Scientist: The target is an ABM domain-containing protein: MSFFVRARFEVPPRRRAEFEQLALALREQARDEPGTLTYRWFSAGQGSYTVIEQYTDPAAGVAHNQRAAALLERVAGCAELMAAEIYGSVDDRLRSWAAAQPQVTVLPEVPQD

The starting minibinder is: KYYTPKQSEERIKEKAVENGYKDSNLVLSFFATIGIVEFMQKTGSKEISEKDFNRVFDRALEEYRELVK

Predicted complex (target, then binder):
């Protein structure tokens, strides 16, 4: 079952060009990942950025994060993760990690029956 | 000593600091959590011994360092 991620970052003025290059690199990498259905960046202005992600299943989300580790580490070096929301059903790996991160929330799907 | 998944997450943060990283390091904690949860799944256990935790964490740390250098 596919699941979605919405993550918001705040970036100081002097680091925004660097951040945008990393965001584009992440999107370009995601284009080659068969389990990554959506990976798009949006700017709210004033250094506030949002990424919208969709994965075919939890294993695809884990694989993306592991493959993108170097880029994600660089993002962490120039941006602050303000919030991440994970929508849908996740596995124990993603659930355990998310529960330990104060800015990360898992939102289960409303039951379909 | 044995750790539950919740105790393991607390221990991961402590180990990150001991190795010179922030306790909030998202990428390192991701690698470490994946390793610990997969260990519990493979062994069928809801807990991990301190010895096994340290071994799994050290492997995750090595992988993390190699990928982000």

Colleague: Every structure and outcome here reflects a computed prediction of the interface, with nothing measured at the bench.

Scientist: The first trial changes binder Phe30 to Tyr and Ile34 to Tyr. Phe30 touches target Val62, Asn65, Leu94 and Trp97, and Ile34 touches Val62 and Arg93. Worth it?

Colleague: Probably not; predicted binding falls sharply. No reliable bound arrangement emerges, perhaps because this partly nonpolar patch cannot accommodate extra bulk and hydroxyls. The start remains the running best.

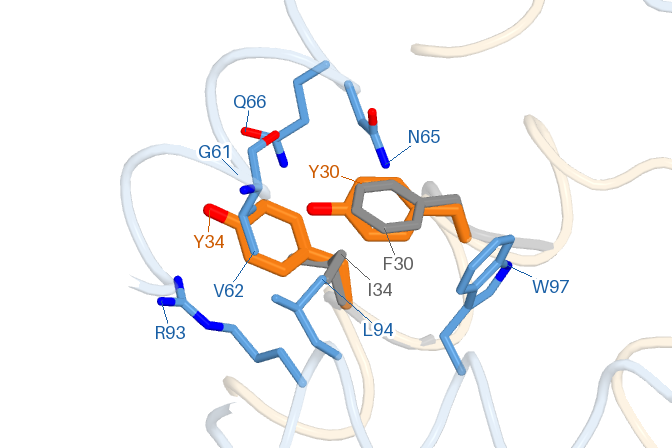
Binder Phe30 to Tyr and Ile34 to Tyr overlaid on the earlier pose, with old side chains gray, new ones orange and target residues, including Val62 and Trp97, blue. Dashes in these pictures mark polar contacts in a single prediction; the discussion ignores those that don't recur across predictions.

Scientist: Binder Pro5, in helix 1, has no lasting contact. Is Pro5 to Glu, with Ile34 to Val, an upgrade or a downgrade?

Colleague: A predicted upgrade, and both carry forward. Glu5 forms a salt bridge with target Arg95 and a hydrogen bond with Ser96, while Val34 keeps target Arg93 but leaves Val62. Either replacement could be responsible.

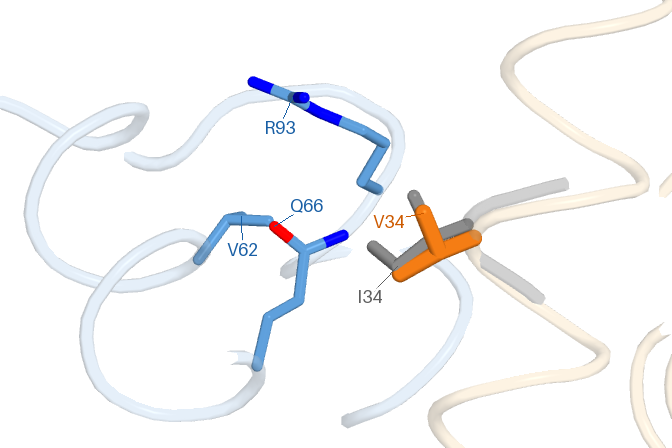
Binder Ile34 to Val beside target Val62, Gln66 and Arg93.

Scientist: Binder Leu67, in helix 3, rests against target Ala69 and Ala70. True or false: Leu67 to Pro with Glu5 to Lys favors binding.

Colleague: False; the prediction is far worse, with no dependable placement. Lysine may repel target Arg95, and proline may disrupt the binder's helix.

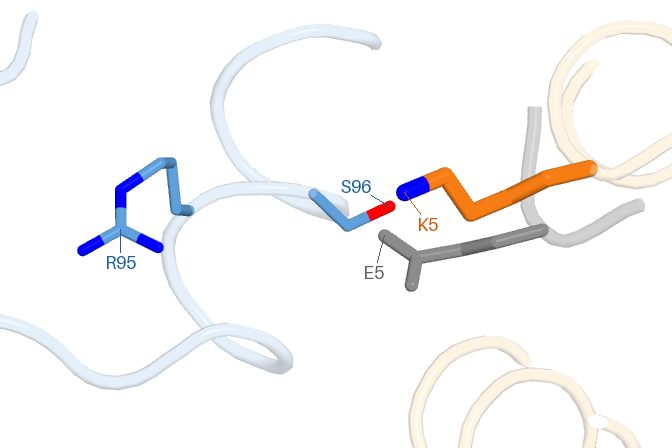
Binder Glu5 to Lys beside target Arg95 and Ser96.

Scientist: Binder Phe31, in helix 2, touches target Ala69. Does Phe31 to Leu sacrifice binding strength?

Colleague: Yes, predicted strength drops. Leu31 makes no consistent contact, probably because it lacks the ring's reach.

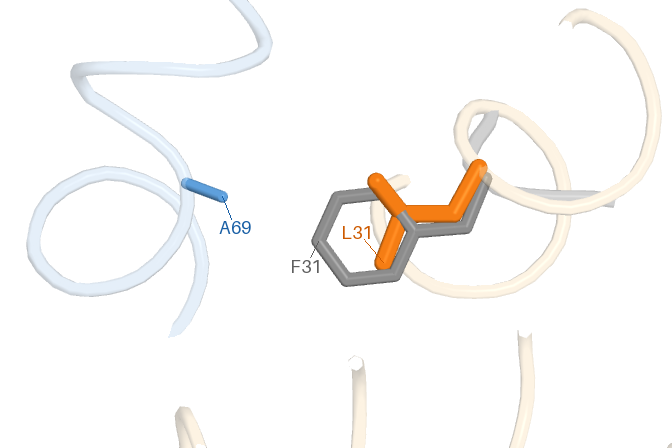
Binder Phe31 to Leu beside target Ala69.

Scientist: Binder Ser29 hydrogen-bonds to target Trp97 and Gln101, and Val34 meets target Arg93. Is Ser29 to Val with Val34 to Glu worthwhile?

Colleague: Probably not; a large loss is predicted, and the binder's placement becomes uncertain. Losing serine's hydroxyl or putting a charge near nonpolar target residues could each contribute.

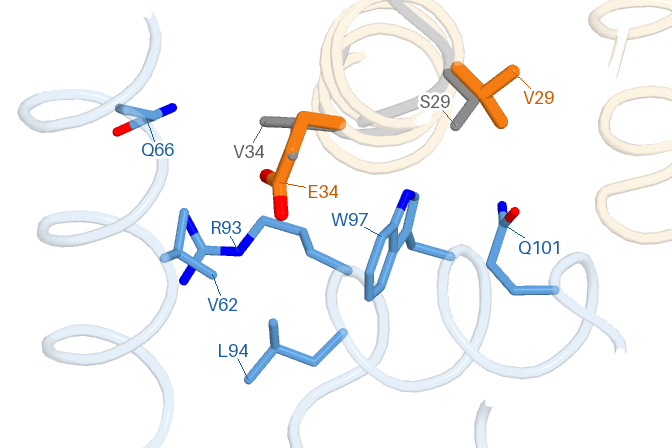
Binder Ser29 to Val and Val34 to Glu overlaid on the earlier pose, beside target Arg93, Trp97 and Gln101.

Scientist: Binder Phe30 nestles among target Val62, Asn65, Leu94 and Trp97. Is Phe30 to Leu a step up or down?

Colleague: A large predicted step down. Leu30 loses target Val62 and Leu94, and binder Ser29 loses its hydrogen bonds. Despite new contacts elsewhere, the ring seems necessary to fill this pocket.

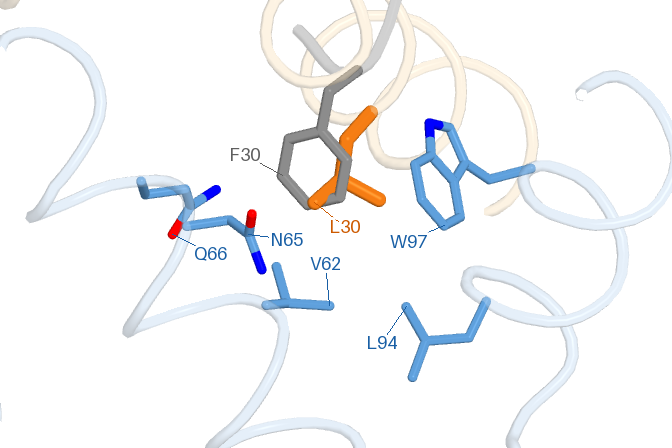
Binder Phe30 to Leu among target Val62, Asn65, Leu94 and Trp97.

Scientist: Binder Ser24 lies in a loop without steady target contact. True or false: Ser24 to Tyr helps binding.

Colleague: False; predicted binding is much weaker. Tyr24 finds no partner either, and binder Lys13 stops packing against target Ala100. The contacts do not explain so large a loss.

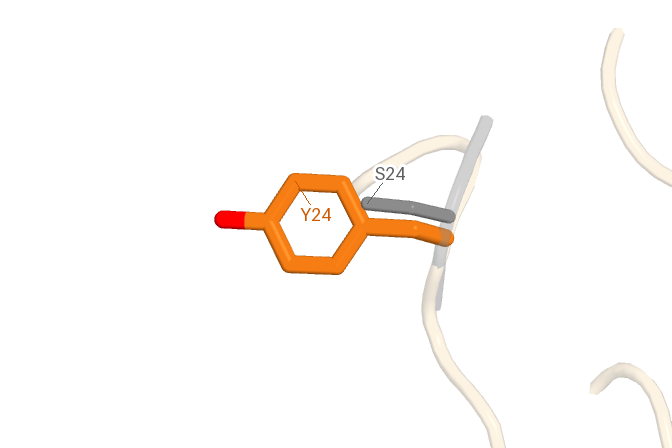
Binder Ser24 to Tyr, with no target residue close enough to draw.

Scientist: In helix 2, binder Thr33 lies against target Ser96 and Trp97, and Val37 against target Asp92 and Arg93. Does Thr33 to Met with Val37 to Trp cost strength?

Colleague: Yes, a great deal in the prediction, which gives no convincing complex. Larger side chains may hold the helix away from the target.

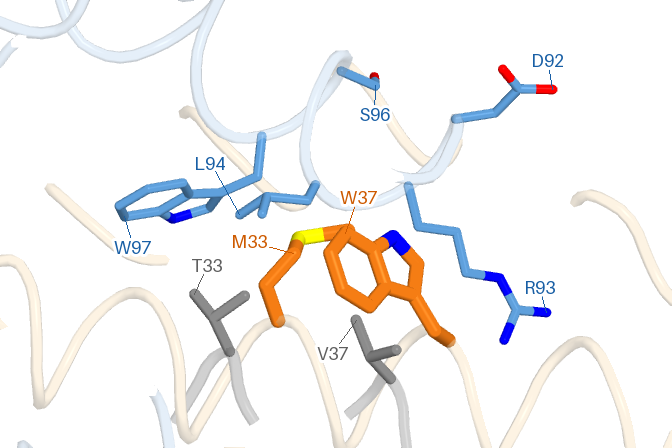
Binder Thr33 to Met and Val37 to Trp beside target Asp92, Arg93, Ser96 and Trp97.

Scientist: Binder Glu5 engages target Arg95 and Ser96. Is changing Glu5 to Pro worth it?

Colleague: Not for binding; little change is expected, so Glu5 stays. Proline only grazes Ser96, while binder Phe31 regains target Gln66 and Val34 reaches target Val62. This suggests that Val34 supplies most of the earlier gain.

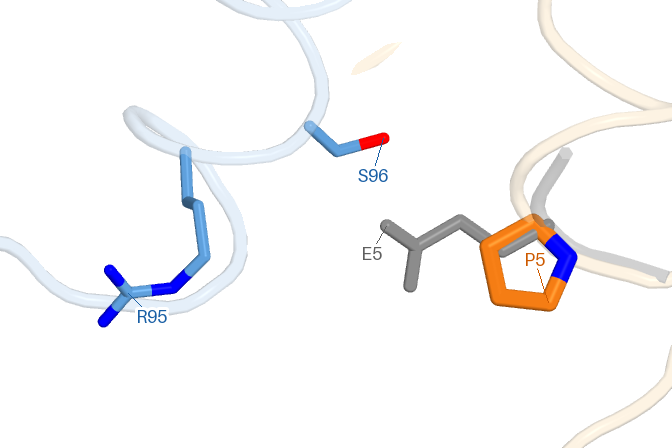
Binder Glu5 to Pro beside target Arg95 and Ser96.

Scientist: What about binder Val37 to Tyr alone, where valine meets target Asp92 and Arg93? Upgrade or downgrade?

Colleague: A large predicted downgrade, without a trustworthy bound position. As with tryptophan, there seems to be too little room for a ring.

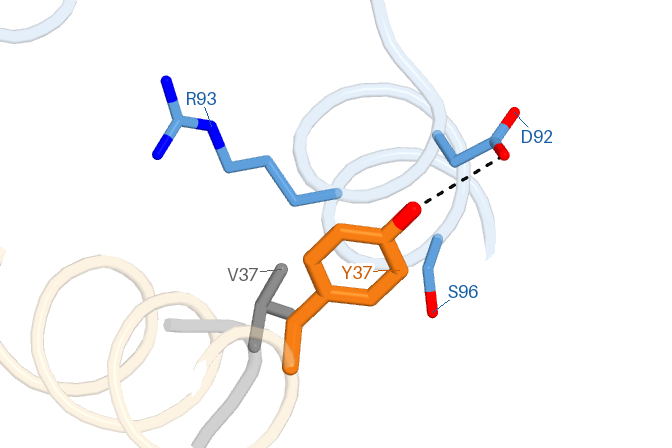
Binder Val37 to Tyr beside target Asp92, Arg93 and Ser96.

Scientist: Binder Glu9, in helix 1, touches target Ala100. True or false: Glu9 to Gln favors binding.

Colleague: True, by a large predicted margin, making this the running best. Gln9 keeps that contact and hydrogen-bonds to target Ser96 at both side chain and backbone, although binder Lys13 loses target Ala100. Unlike glutamate, the amide can donate a hydrogen bond, which likely suits a backbone carbonyl.

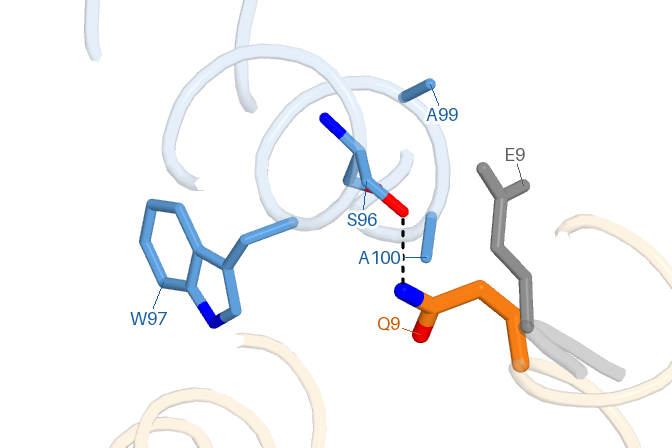
Binder Glu9 to Gln beside target Ser96 and Ala100.

Scientist: Binder Val34 leans on target Arg93. Does Val34 to Leu sacrifice strength?

Colleague: Yes, predicted strength falls steeply. Leu34 adds target Val62 and Gln66, but binder Val68 loses target Ala69. The longer side chain may shift how this particular binder sits, though the contacts leave the cause unclear.

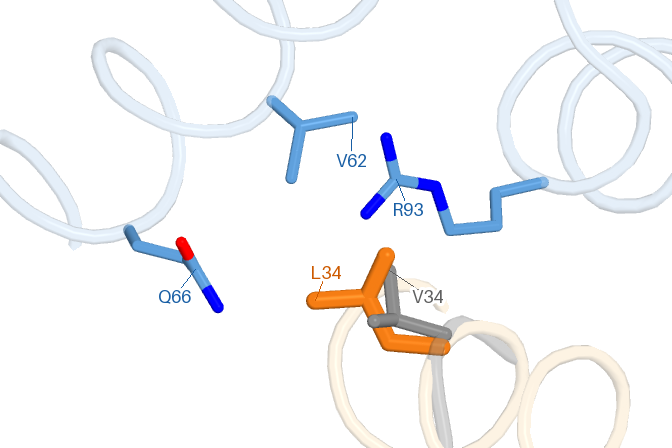
Binder Val34 to Leu beside target Val62, Gln66 and Arg93.

Scientist: Binder Phe31 now touches target Gln66 and Ala69, and binder Glu38 forms a salt bridge with target Arg93. Is Phe31 to Met with Glu38 to Gln worth making?

Colleague: Probably not; binding is predicted to fall a long way. Met31 merely brushes Gln66, and Gln38 scarcely reaches Arg93. Losing the ring, the charge pair or both may be the cause.

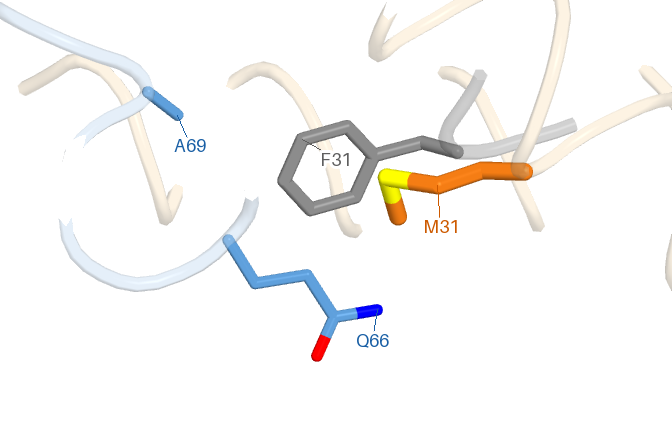
Binder Phe31 to Met beside target Gln66 and Ala69.

Scientist: With Gln9 in place, binder Glu5 still engages target Arg95 and Ser96. Is Glu5 to Pro an upgrade or a downgrade here?

Colleague: A predicted downgrade. Pro5 holds no contact, and Gln9 loses its bond to the backbone of target Ser96. Glu5 may help position Gln9, which would explain why it matters now.

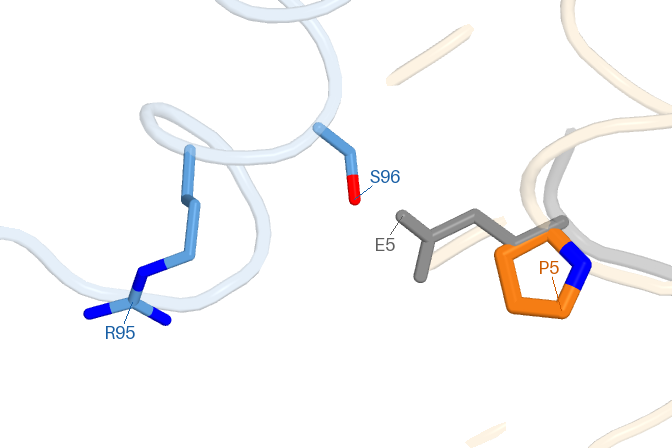
Binder Glu5 to Pro near target Arg95 and Ser96.

Scientist: Binder Val68, in helix 3, contacts target Ala69, Ala70 and Glu73. True or false: Val68 to Ile with Glu5 to Ala favors binding.

Colleague: False; weaker binding is expected. Ile68 retains only Glu73, Ala5 just skims target Ser96, and binder Gln9 again loses its backbone partner. That fits a supporting role for Glu5, though isoleucine may contribute.

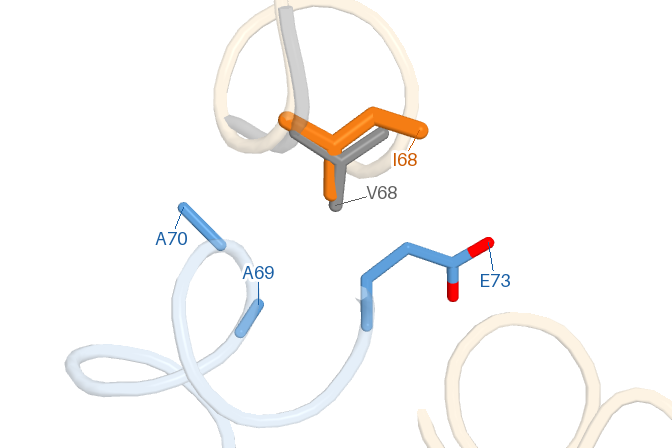
Binder Val68 to Ile beside target Ala69, Ala70 and Glu73.

Scientist: Binder Leu67 sits against target Ala69. Does Leu67 to Ala give up strength?

Colleague: No, predicted strength improves, and Ala67 joins the running best. It only lightly touches target Gln66, Ala69 and Ala70, so added packing is an unlikely explanation. Alanine may ease crowding while preserving the helix, unlike proline.

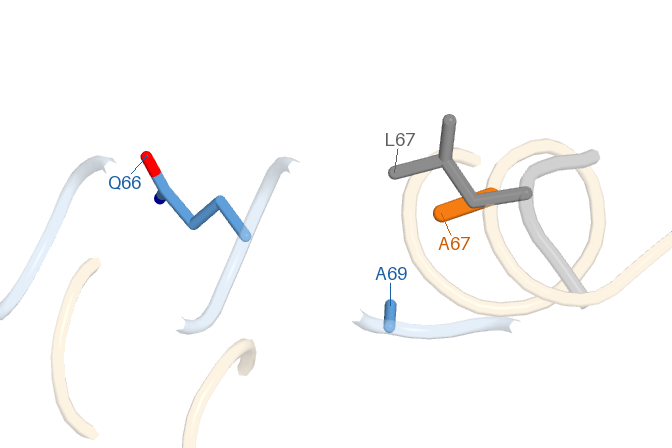
Binder Leu67 to Ala beside target Gln66 and Ala69.

Scientist: Binder Val34 meets target Arg93, and Val68 meets target Ala69, Ala70 and Glu73. Is Val34 to Leu with Val68 to Thr worth it?

Colleague: Not for binding; the prediction is about level, so both valines stay. Leu34 again adds target Val62 and Gln66, while Thr68 loses target Ala70. Binder Ala67 or Thr68 may make leucine easier to accommodate.

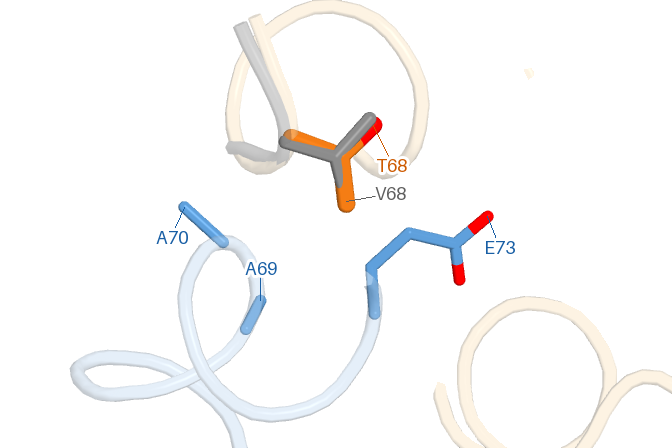
Binder Val68 to Thr beside target Ala69, Ala70 and Glu73.

Scientist: Binder Thr33 rests on target Ser96 and Trp97. Is Thr33 to Trp a step up or down?

Colleague: A large predicted step down, with no settled binding arrangement. Together with the methionine variant, this suggests a tight space.

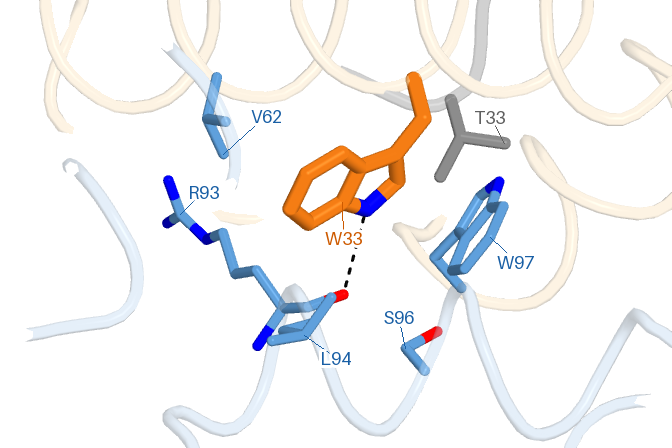
Binder Thr33 to Trp beside target Arg93, Ser96 and Trp97.

Scientist: Binder Lys15, in helix 1, and Met40, in helix 2, lack steady target contacts. True or false: Lys15 to Arg with Met40 to Phe favors binding.

Colleague: False; predicted binding is essentially unchanged, probably because neither new side chain engages the target. Neither is kept.

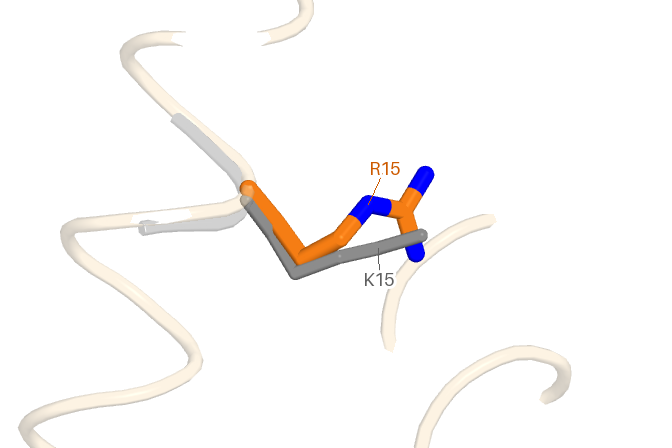
Binder Lys15 to Arg, with no target residue close enough to draw.

Scientist: Which variant ranks best overall?

Colleague: The one with Pro5 to Glu, Glu9 to Gln, Ile34 to Val and Leu67 to Ala, predicted to bind far better than the start: KYYTEKQSQERIKEKAVENGYKDSNLVLSFFATVGIVEFMQKTGSKEISEKDFNRVFDRALEEYREAVK

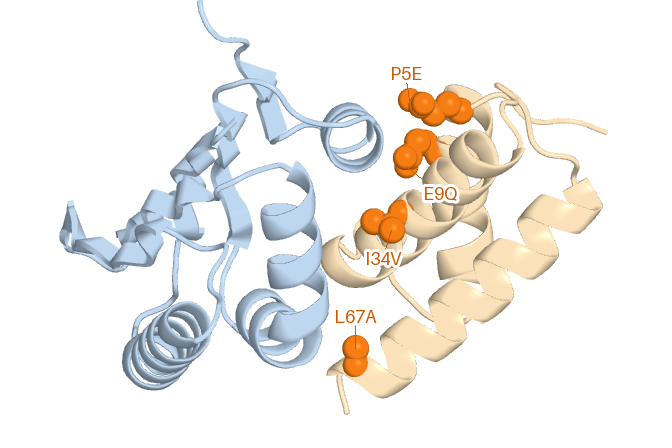
The final complex, with the target pale blue, the binder pale orange and side chains that differ from the start as orange spheres.

Scientist: What does this target want from a binder?

Colleague: The predictions favor an interface built on helix 2, with Phe30 filling the pocket by target Val62, Leu94 and Trp97, and Phe31 reaching target Gln66 and Ala69. Binder Leu26 and Val27 add nonpolar packing, and Tyr64 hydrogen-bonds to target Glu73, though no trial varies them. Compact side chains suit binder positions 33, 34, 37 and 67.

Around that core, they favor polar partners: binder Gln9 for target Ser96, supported by Glu5 at target Arg95, and probably Ser29 for target Trp97 and Glu38 for target Arg93. They disfavor leucine in place of either interface phenylalanine, large rings at binder positions 33 and 37, and tyrosine at loop position 24.